The most distinctive residue of this site is a lysine that sits close to a cluster of aspartates, with a greasy helix face beside them. It belongs to a two-component transcriptional regulator of the winged helix family, from the Microgenomates group, and the chain shown may be one domain of it.

Target sequence: MKRVLIVDDDSDLLKLYKQAFLNASFLVDDVSTIPSAEKLIASKKYDLILLDLLFPSTDTLSTIRFIRNKNTLNSETPILVLTNLETGEKTKKALEYGANECLFKVTQTPGAITKTALRLIGNNHSYTNH

The lysine is K105, the aspartates are D9, D10 and D12, and L13, L16 and Y17 form the greasy face. Nearby lie L85, E86 and the stretch from V106 to P110. The binder is a nanobody, numbered sequentially along the chain shown rather than by an antibody scheme.

Starting binder: QVQLQQSGGGLVQAGGSLRLSCAASGRIPSSSFVGWFRQAPGKEREFVGGILWRDGRTTYADSVRGRFTISRDDAKATVYLQMNSLKPEDTAVYYCATVDLKRASANLPVSGIWGQGTQVTVSS

Predicted starting complex, target first:
């Protein structure tokens, strides 16, 4: 089974995303704060990290660097970022720091997010160990 | 509460153009995002493009970028989708939807107000 970490402080959307990934046969961990996310990232291997860029704090970009710049369980884990129209510079920096793809959160169906997640996992592991 | 009324669909030959309209029953709040989605038979609904009401900034799906243009008429509370260089692959029911971005959990598919849908058919 694939394991996803969902990081989003919006409890209603978090619940919908969680259900969508459960329906797609993922094991799901979900957290609403950056410190909690970083604890899990340091202790568990994920097949995908879904990261909301729209937190009130500015730590979201540093979380991407944290994942990528340490020799950790998740240094190569696909990172899918949710963002909005107003954060174009933030979106550009997220990709520069190592996010694999950014999606405009307001327009995303739960099915669209899981489809993108499966594609990113497949691209990252298409020939290798299952 | 705002209601959305769509018009402008129909049958057109490949390479042709159509303009879809989406008229709101009242004022659209300045913090709103208005989007267009489409759903072809047997496929999932997909985002086409949208407009931020406050400043008119637009975004488009890659499949339509350069061919489709979204505009608005604030006085008529109406959003337009101009579709040029139409292909048979553009055949779908097109929906407009709006959400106020200031609301918690703003998300068009989940909490948007949706128009009734307009069929667009592109023949080869």
């Amino acid at each position: 089974m694939k394991r996803v970490l969902i990081v989003d402080d919006d409890s209603d959307l978090l619940k919908l995303y969680k259900q969508a990934f459960l329906n797609a046969s993922f094991l799901v961990d979900d957290v609403s704060t950056i410190p909690s996310a970083e604890k899990l990232i340091a202790s568990k291997k994920y097949d995908l990290i879904l990261l909301d860029l729209l937190f009130p704090s500015t730590d979201t970009l540093s979380t991407i660097r944290f994942i990528r710049n340490k020799n950790t369980l998740n240094s190569e884990t696909p990172i899918l970022v949710l963002t909005n129209l107003e954060t174009g510079e933030k979106t550009k920096k997220a990709l520069e720091y190592g996010a694999n793809e950014c999606l405009f959160k307001v327009t995303q169906t739960p099915g669209a997010i899981t489809k993108t997640a499966l594609r990113l996992i497949g691209n990252n592991h298409s020939y290798t160990n299952h | 509460q705002v209601q959305l009324q769509q018009s402008g669909g129909g049958l057109v030959q490949a390479g042709g153009s159509l303009r879809l309209s989406c008229a709101a029953s009242g004022r659209i709040p300045s913090s709103s995002f208005v989007g267009w989605f489409r759903q072809a038979p047997g496929k999932e609904r997909e985002f086409v493009g949208g407009i931020l009401w406050r400043d008119g900034r637009t975004t488009y799906a890659d499949s339509v970028r350069g061919r489709f243009t979204i505009s608005r008429d604030d006085a008529k509370a109406t959003v337009y989708l101009q579709m040029n260089s139409l292909k048979p692959e553009d055949t779908a029911v097109y929906y407009c939807a709006t959400v106020d971005l200031k609301r918690a959990s703003a998300n068009l598919p989940v909490s948007g107000i949706w128009g009734q849908g307009t069929q667009v058919t592109v023949s080869s």

In the starting model, binder F33 in CDR1 lies against target L85, F104 and T107. In CDR2, R57 hydrogen-bonds to the backbone of L85. CDR3 covers the helix and the K105 stretch. All structures and all effects on binding described here are computed by a prediction model; none has been measured at the bench.

The N107F/L108M variant is predicted to be a stronger binder than the starting design, by a plain margin, and becomes the best design so far. Both edits are in CDR3. N107 touches L13 and hydrogen-bonds to the backbone of K105 and Q108; F107 gives that up for broad contact with L13, L16, Y17, K105, Q108, T109, P110 and I113. L108 shares a backbone hydrogen bond with V106, while M108 only grazes K105 and V106. The larger, greasier F107 probably suits this surface, but the whole pose shifts and the edits are not separated.

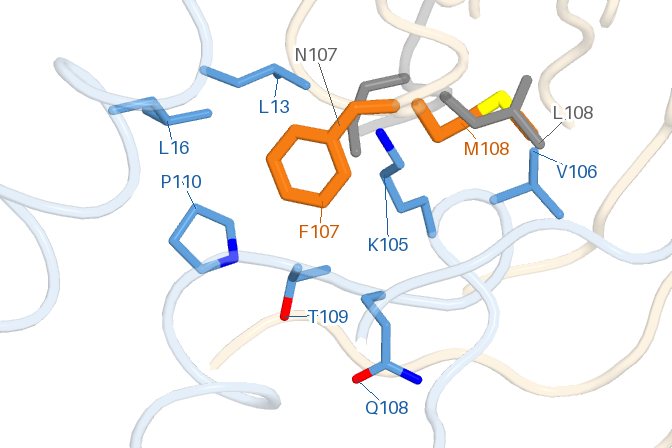
N107F and L108M, with the old side chains in gray, the new ones in orange, and target residues L13, L16, K105, V106, Q108, T109 and P110 in blue. In every panel, a dashed line is a polar contact in that particular model; the text counts only contacts that most of the models share.

S105I/P109Y, two more CDR3 edits, classifies as affinity-reducing in the prediction, and the best design so far stands. In the shifted pose S105 rests against L13, and I105 still does. P109 sits against P110, whereas Y109 moves to T109, and framework F37 loses its own contact with T109. Losing the proline's fit may matter, though the pair can't be split.

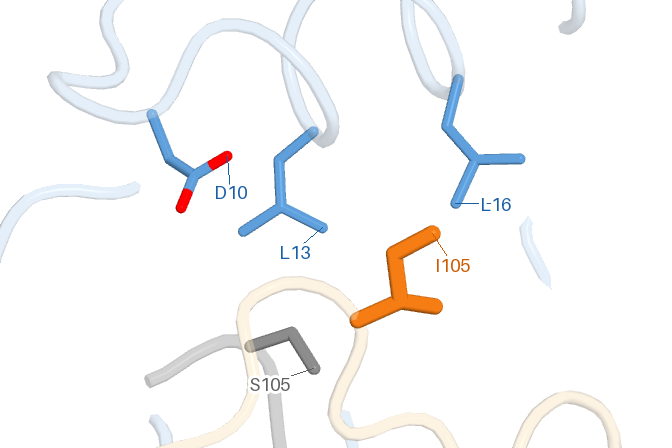
S105I, drawn with target residues D10, L13 and L16.

If F33L/S105A goes ahead, the best design so far is expected to remain much the better binder, so it is kept. F33 in CDR1 lies against L85 and V106, and S105 in CDR3 against L13. The variant has no pose reliable enough to read, so the contacts can't explain the large drop. L33 does lack an aromatic ring and A105 a hydroxyl, but neither loss can be singled out.

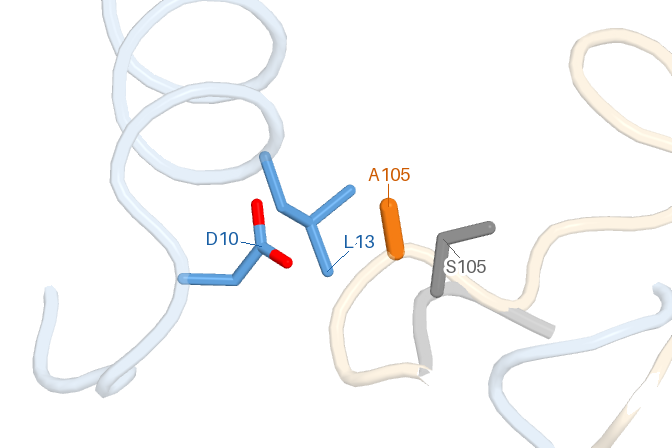
S105A, drawn with target residues D10 and L13.

T59N/L101I renders the binder less potent in the prediction, and the variant is set aside. T59, in CDR2, makes only a slight contact with T107; N59 makes equally slight ones with L85 and F104. In CDR3, L101 lightly meets E86 and V106, while I101 sits more firmly against E86 but no longer reaches V106. R57 even regains its hydrogen bond to the backbone of L85, so the contacts don't clearly account for the loss.

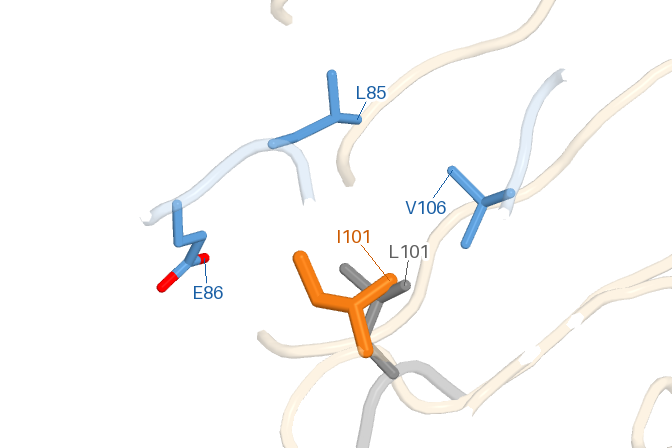
L101I, drawn with target residues L85, E86 and V106.

For F33Y/V34T, both in CDR1, the predicted binding is improved relative to the best design so far, and the variant takes its place. Y33 keeps the contacts F33 had, with L85 and V106. Position 34 has no steady target contact before or after. The new hydroxyl on Y33 adds polarity at the rim of a greasy patch, which may help, but the contact list shows no new partner, and V34T could also contribute.

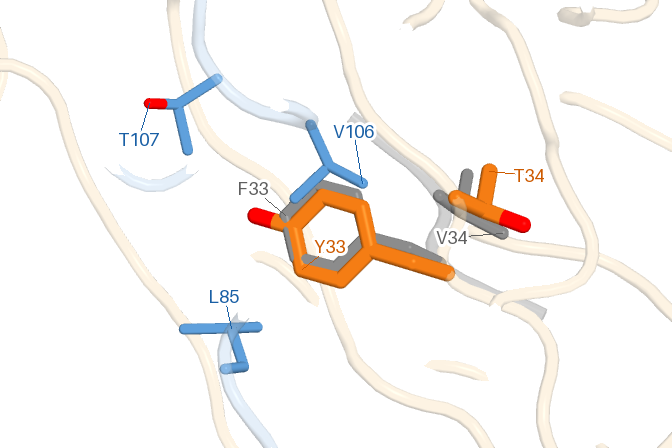
F33Y and V34T, drawn with target residues L85, V106 and T107.

The R54K/P109D variant is predicted to be a far weaker binder than the best design so far, which is retained. R54, in CDR2, forms a salt bridge with E86; K54, though also positively charged, finds no steady partner. In CDR3, P109 lies against P110, while D109 makes only faint contact with L16 and P110. Losing the salt bridge and placing a charge beside greasy residues are both plausible causes, not separable here.

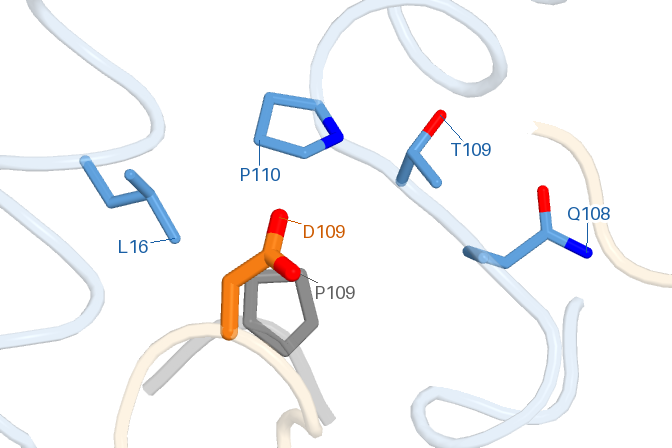
P109D, drawn with target residues L16, Q108, T109 and P110.

Y33F/F107N classifies as strongly affinity-reducing in the prediction, so neither edit is carried forward. F33 holds the same L85 and V106 contacts as Y33. N107 keeps only L13 and K105 out of the wide surface F107 covers, while S105 swaps L13 for D10 and V110 gains D12. The smaller, polar N107 likely leaves the greasy patch underfilled, though Y33F may add to the loss.

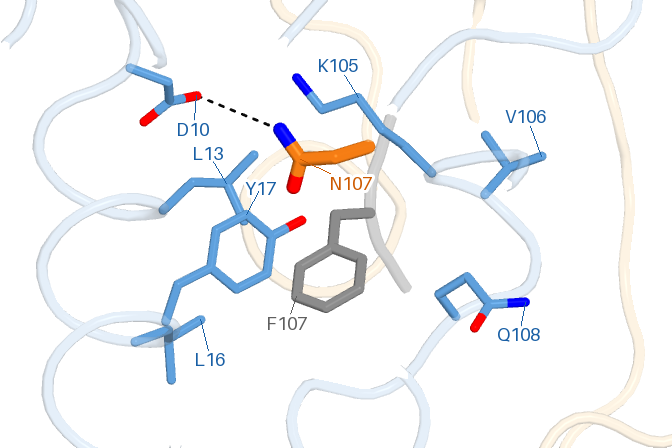
F107N, drawn with target residues D10, L13, L16, Y17, K105, V106 and Q108.

If F107L/M108L goes ahead, the best design so far is expected to be the better binder by a large margin, and it stays. L107 touches L13, K105 and V106 but misses L16, Y17 and the region around P110. L108 recovers a backbone hydrogen bond with V106, where M108 rests its side chain. The pose shifts, and V110 loses L13. Leucine is greasy but smaller than phenylalanine, which probably explains part of the lost coverage.

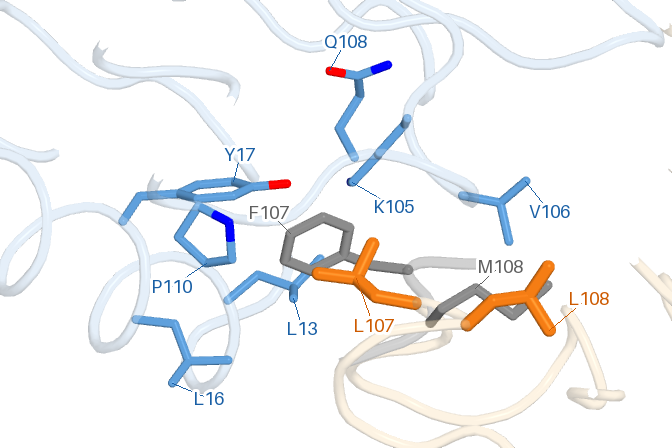
F107L and M108L, drawn with target residues L13, L16, Y17, K105, V106, Q108 and P110.

R54N/L101R renders the binder far less potent in the prediction, and the best design so far is unchanged. R54 pairs with E86, and L101 lies against E86 and V106. The variant gives no trustworthy pose, so new contacts can't be read. N54 has no charge to offer E86, a likely handicap; R101 brings a charge, but at a different position and next to V106.

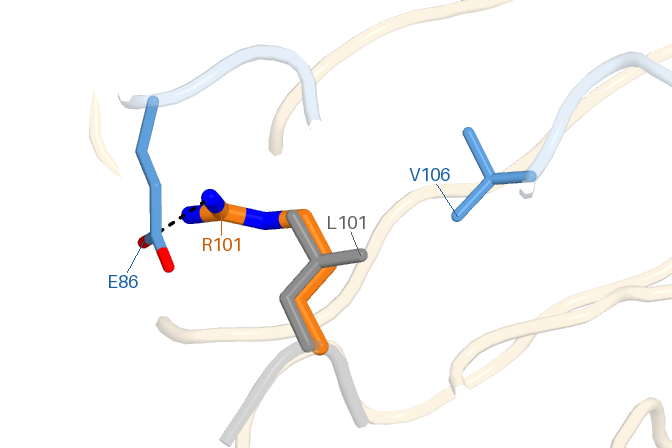
L101R, drawn with target residues E86 and V106.

For R54H/M108V, predicted binding is strongly weakened relative to the best design so far, and both edits are dropped. H54 makes no steady contact, so the salt bridge to E86 disappears. V108 still meets V106, as M108 does. The lost charge pairing is the clearest change and a probable contributor, although the shorter V108 can't be excluded.

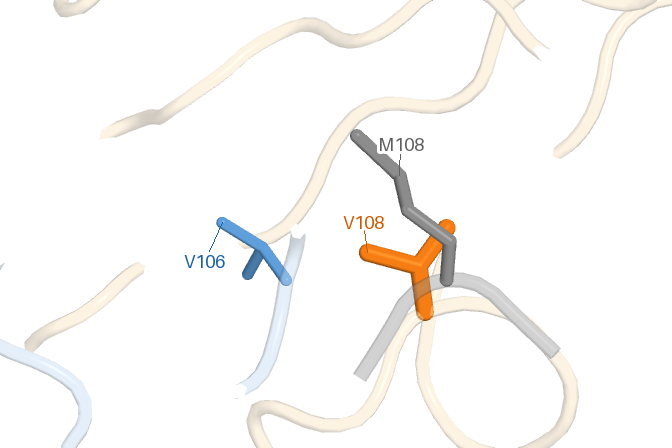
M108V, drawn with target residue V106.

The R54F/P109F variant is predicted to be a much weaker binder than the best design so far, which is kept. F54 has no steady contact and cannot pair with E86. F109 leaves P110 for Q108 and T109, F37 loses T109, and S105 exchanges L13 for a hydrogen bond to D10. Losing the positive charge at 54 probably hurts, but the rearrangement around F109 may hurt too.

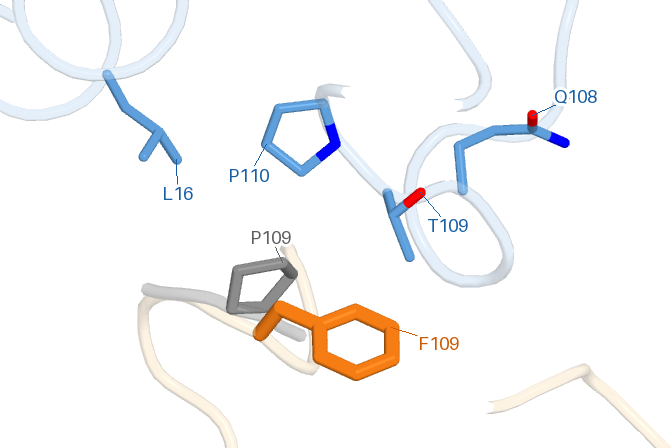
P109F, drawn with target residues L16, Q108, T109 and P110.

F107L/V110Y, both in CDR3, classifies as strongly affinity-reducing in the prediction, and goes no further. L107 retains only L13 and P110 from F107's broad footprint. V110 sits against L13, while Y110 turns to L16 and P110. F37 and S105 each lose a contact as well. Y110 doesn't make up for the smaller side chain at 107, which seems the simplest reading, with the two effects still mixed.

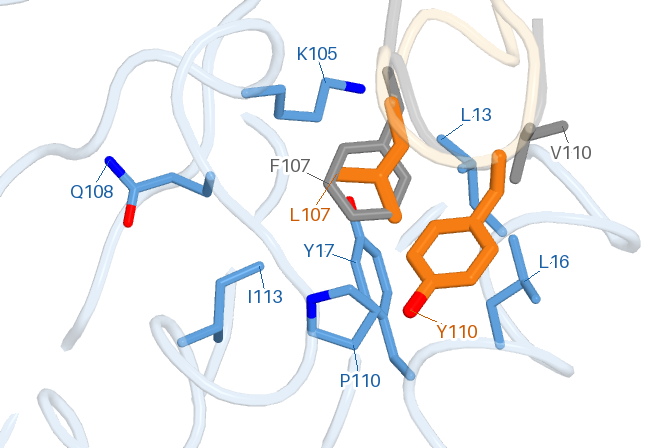
F107L and V110Y, drawn with target residues L13, L16, Y17, K105, Q108, P110 and I113.

If Y33L/P109A goes ahead, the best design so far is expected to be by far the better binder, and it remains in place. Y33 lies against L85 and V106, and P109 against P110. No dependable pose emerges for the variant, so its contacts offer no explanation. L33 loses both ring and hydroxyl, and A109 is smaller than proline; either could matter.

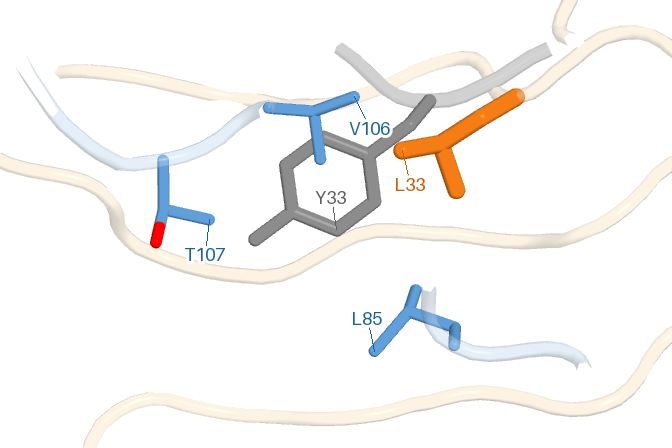
Y33L, drawn with target residues L85, V106 and T107.

A104K/V110I renders the binder more potent in the prediction, and this variant becomes the best design so far. Both positions are in CDR3. A104 brushes D10 and K105; K104 adds a light touch on D9. V110 meets L13 alone, while I110 reaches D12, L13 and L16. A slightly larger greasy side chain against the leucines, and a positive charge near aspartates, are both reasonable explanations, but neither edit is tested alone.

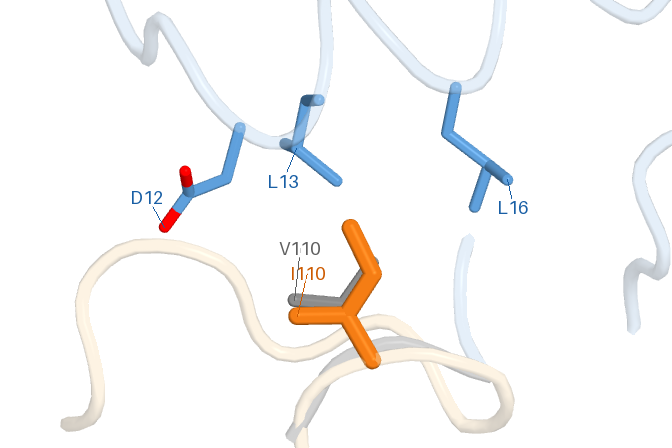
V110I, drawn with target residues D12, L13 and L16.

For Y33F/S105Y, predicted binding is far weaker than that of the best design so far, which is kept. F33 leaves L85 and now meets F104, V106 and T107. S105 rests against L13 and makes a backbone hydrogen bond to K105; Y105 gains a hydrogen bond to D9 and contact with D9 and D10, but that backbone bond is gone. The bulk of Y105 may disturb a snug spot, with Y33F as a possible partner in the loss.

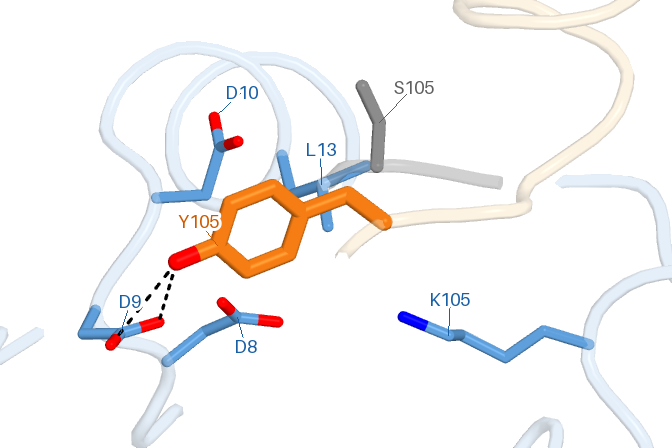
S105Y, drawn with target residues D8, D9, D10, L13 and K105.

The Y33F/F107L variant is predicted to be a weaker binder than the best design so far, so its edits are not adopted. F33 again trades L85 for F104 and T107 while keeping V106. L107 holds only L13 and K105. R57 takes over the salt bridge with E86 as R54 lets go, so that pairing is preserved in another form. The reduced coverage at 107 is a likely cause, with Y33F unresolved.

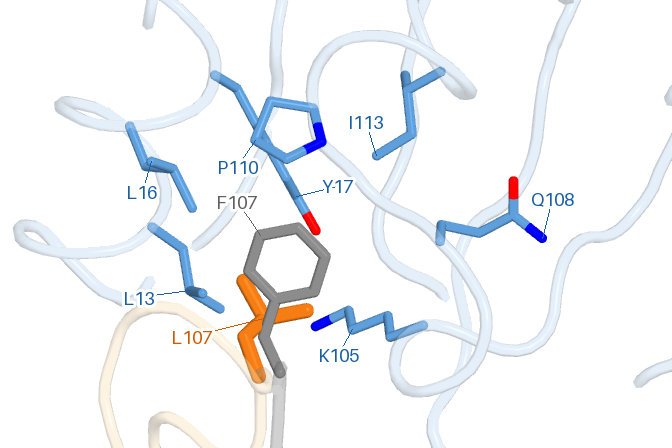
F107L, drawn with target residues L13, L16, Y17, K105, Q108, P110 and I113.

The overall best is therefore the design carrying F33Y, V34T, A104K, N107F, L108M and V110I. It is predicted to bind far better than the start, with moderate confidence in its modelled interface.

Final binder: QVQLQQSGGGLVQAGGSLRLSCAASGRIPSSSYTGWFRQAPGKEREFVGGILWRDGRTTYADSVRGRFTISRDDAKATVYLQMNSLKPEDTAVYYCATVDLKRKSAFMPISGIWGQGTQVTVSS

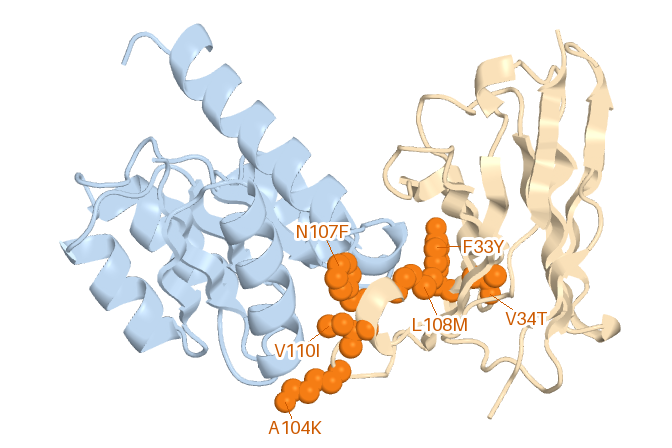
The whole final complex, with the target in pale blue, the binder in pale orange, and the side chains that differ from the start as orange spheres.

What this target appears to want, as far as the predictions go, is a large aromatic side chain at binder position 107, lying across L13, L16, Y17 and P110. Asparagine and leucine there both cover less and accompany weaker predictions. Beside it, position 110 favors a compact greasy residue such as isoleucine against L13 and L16; tyrosine fares badly, though only alongside F107L.

Arginine is favored at 54, facing E86. Lysine, asparagine, histidine and phenylalanine all come with large predicted losses, always with a second edit, so a positive charge alone may not be enough. Tyrosine is favored at 33, near L85 and V106, although its advantage over phenylalanine is never isolated. Leucine is best kept at 101, where isoleucine and arginine both sit in weaker variants, and methionine at 108 has support only in combination.

The predictions also favor leaving S105 small and polar and P109 as proline. Every replacement tried at either position belongs to a losing pair, so avoiding them is prudent rather than proven. Lysine at 104, near the aspartates, is a reasonable choice with the same caveat.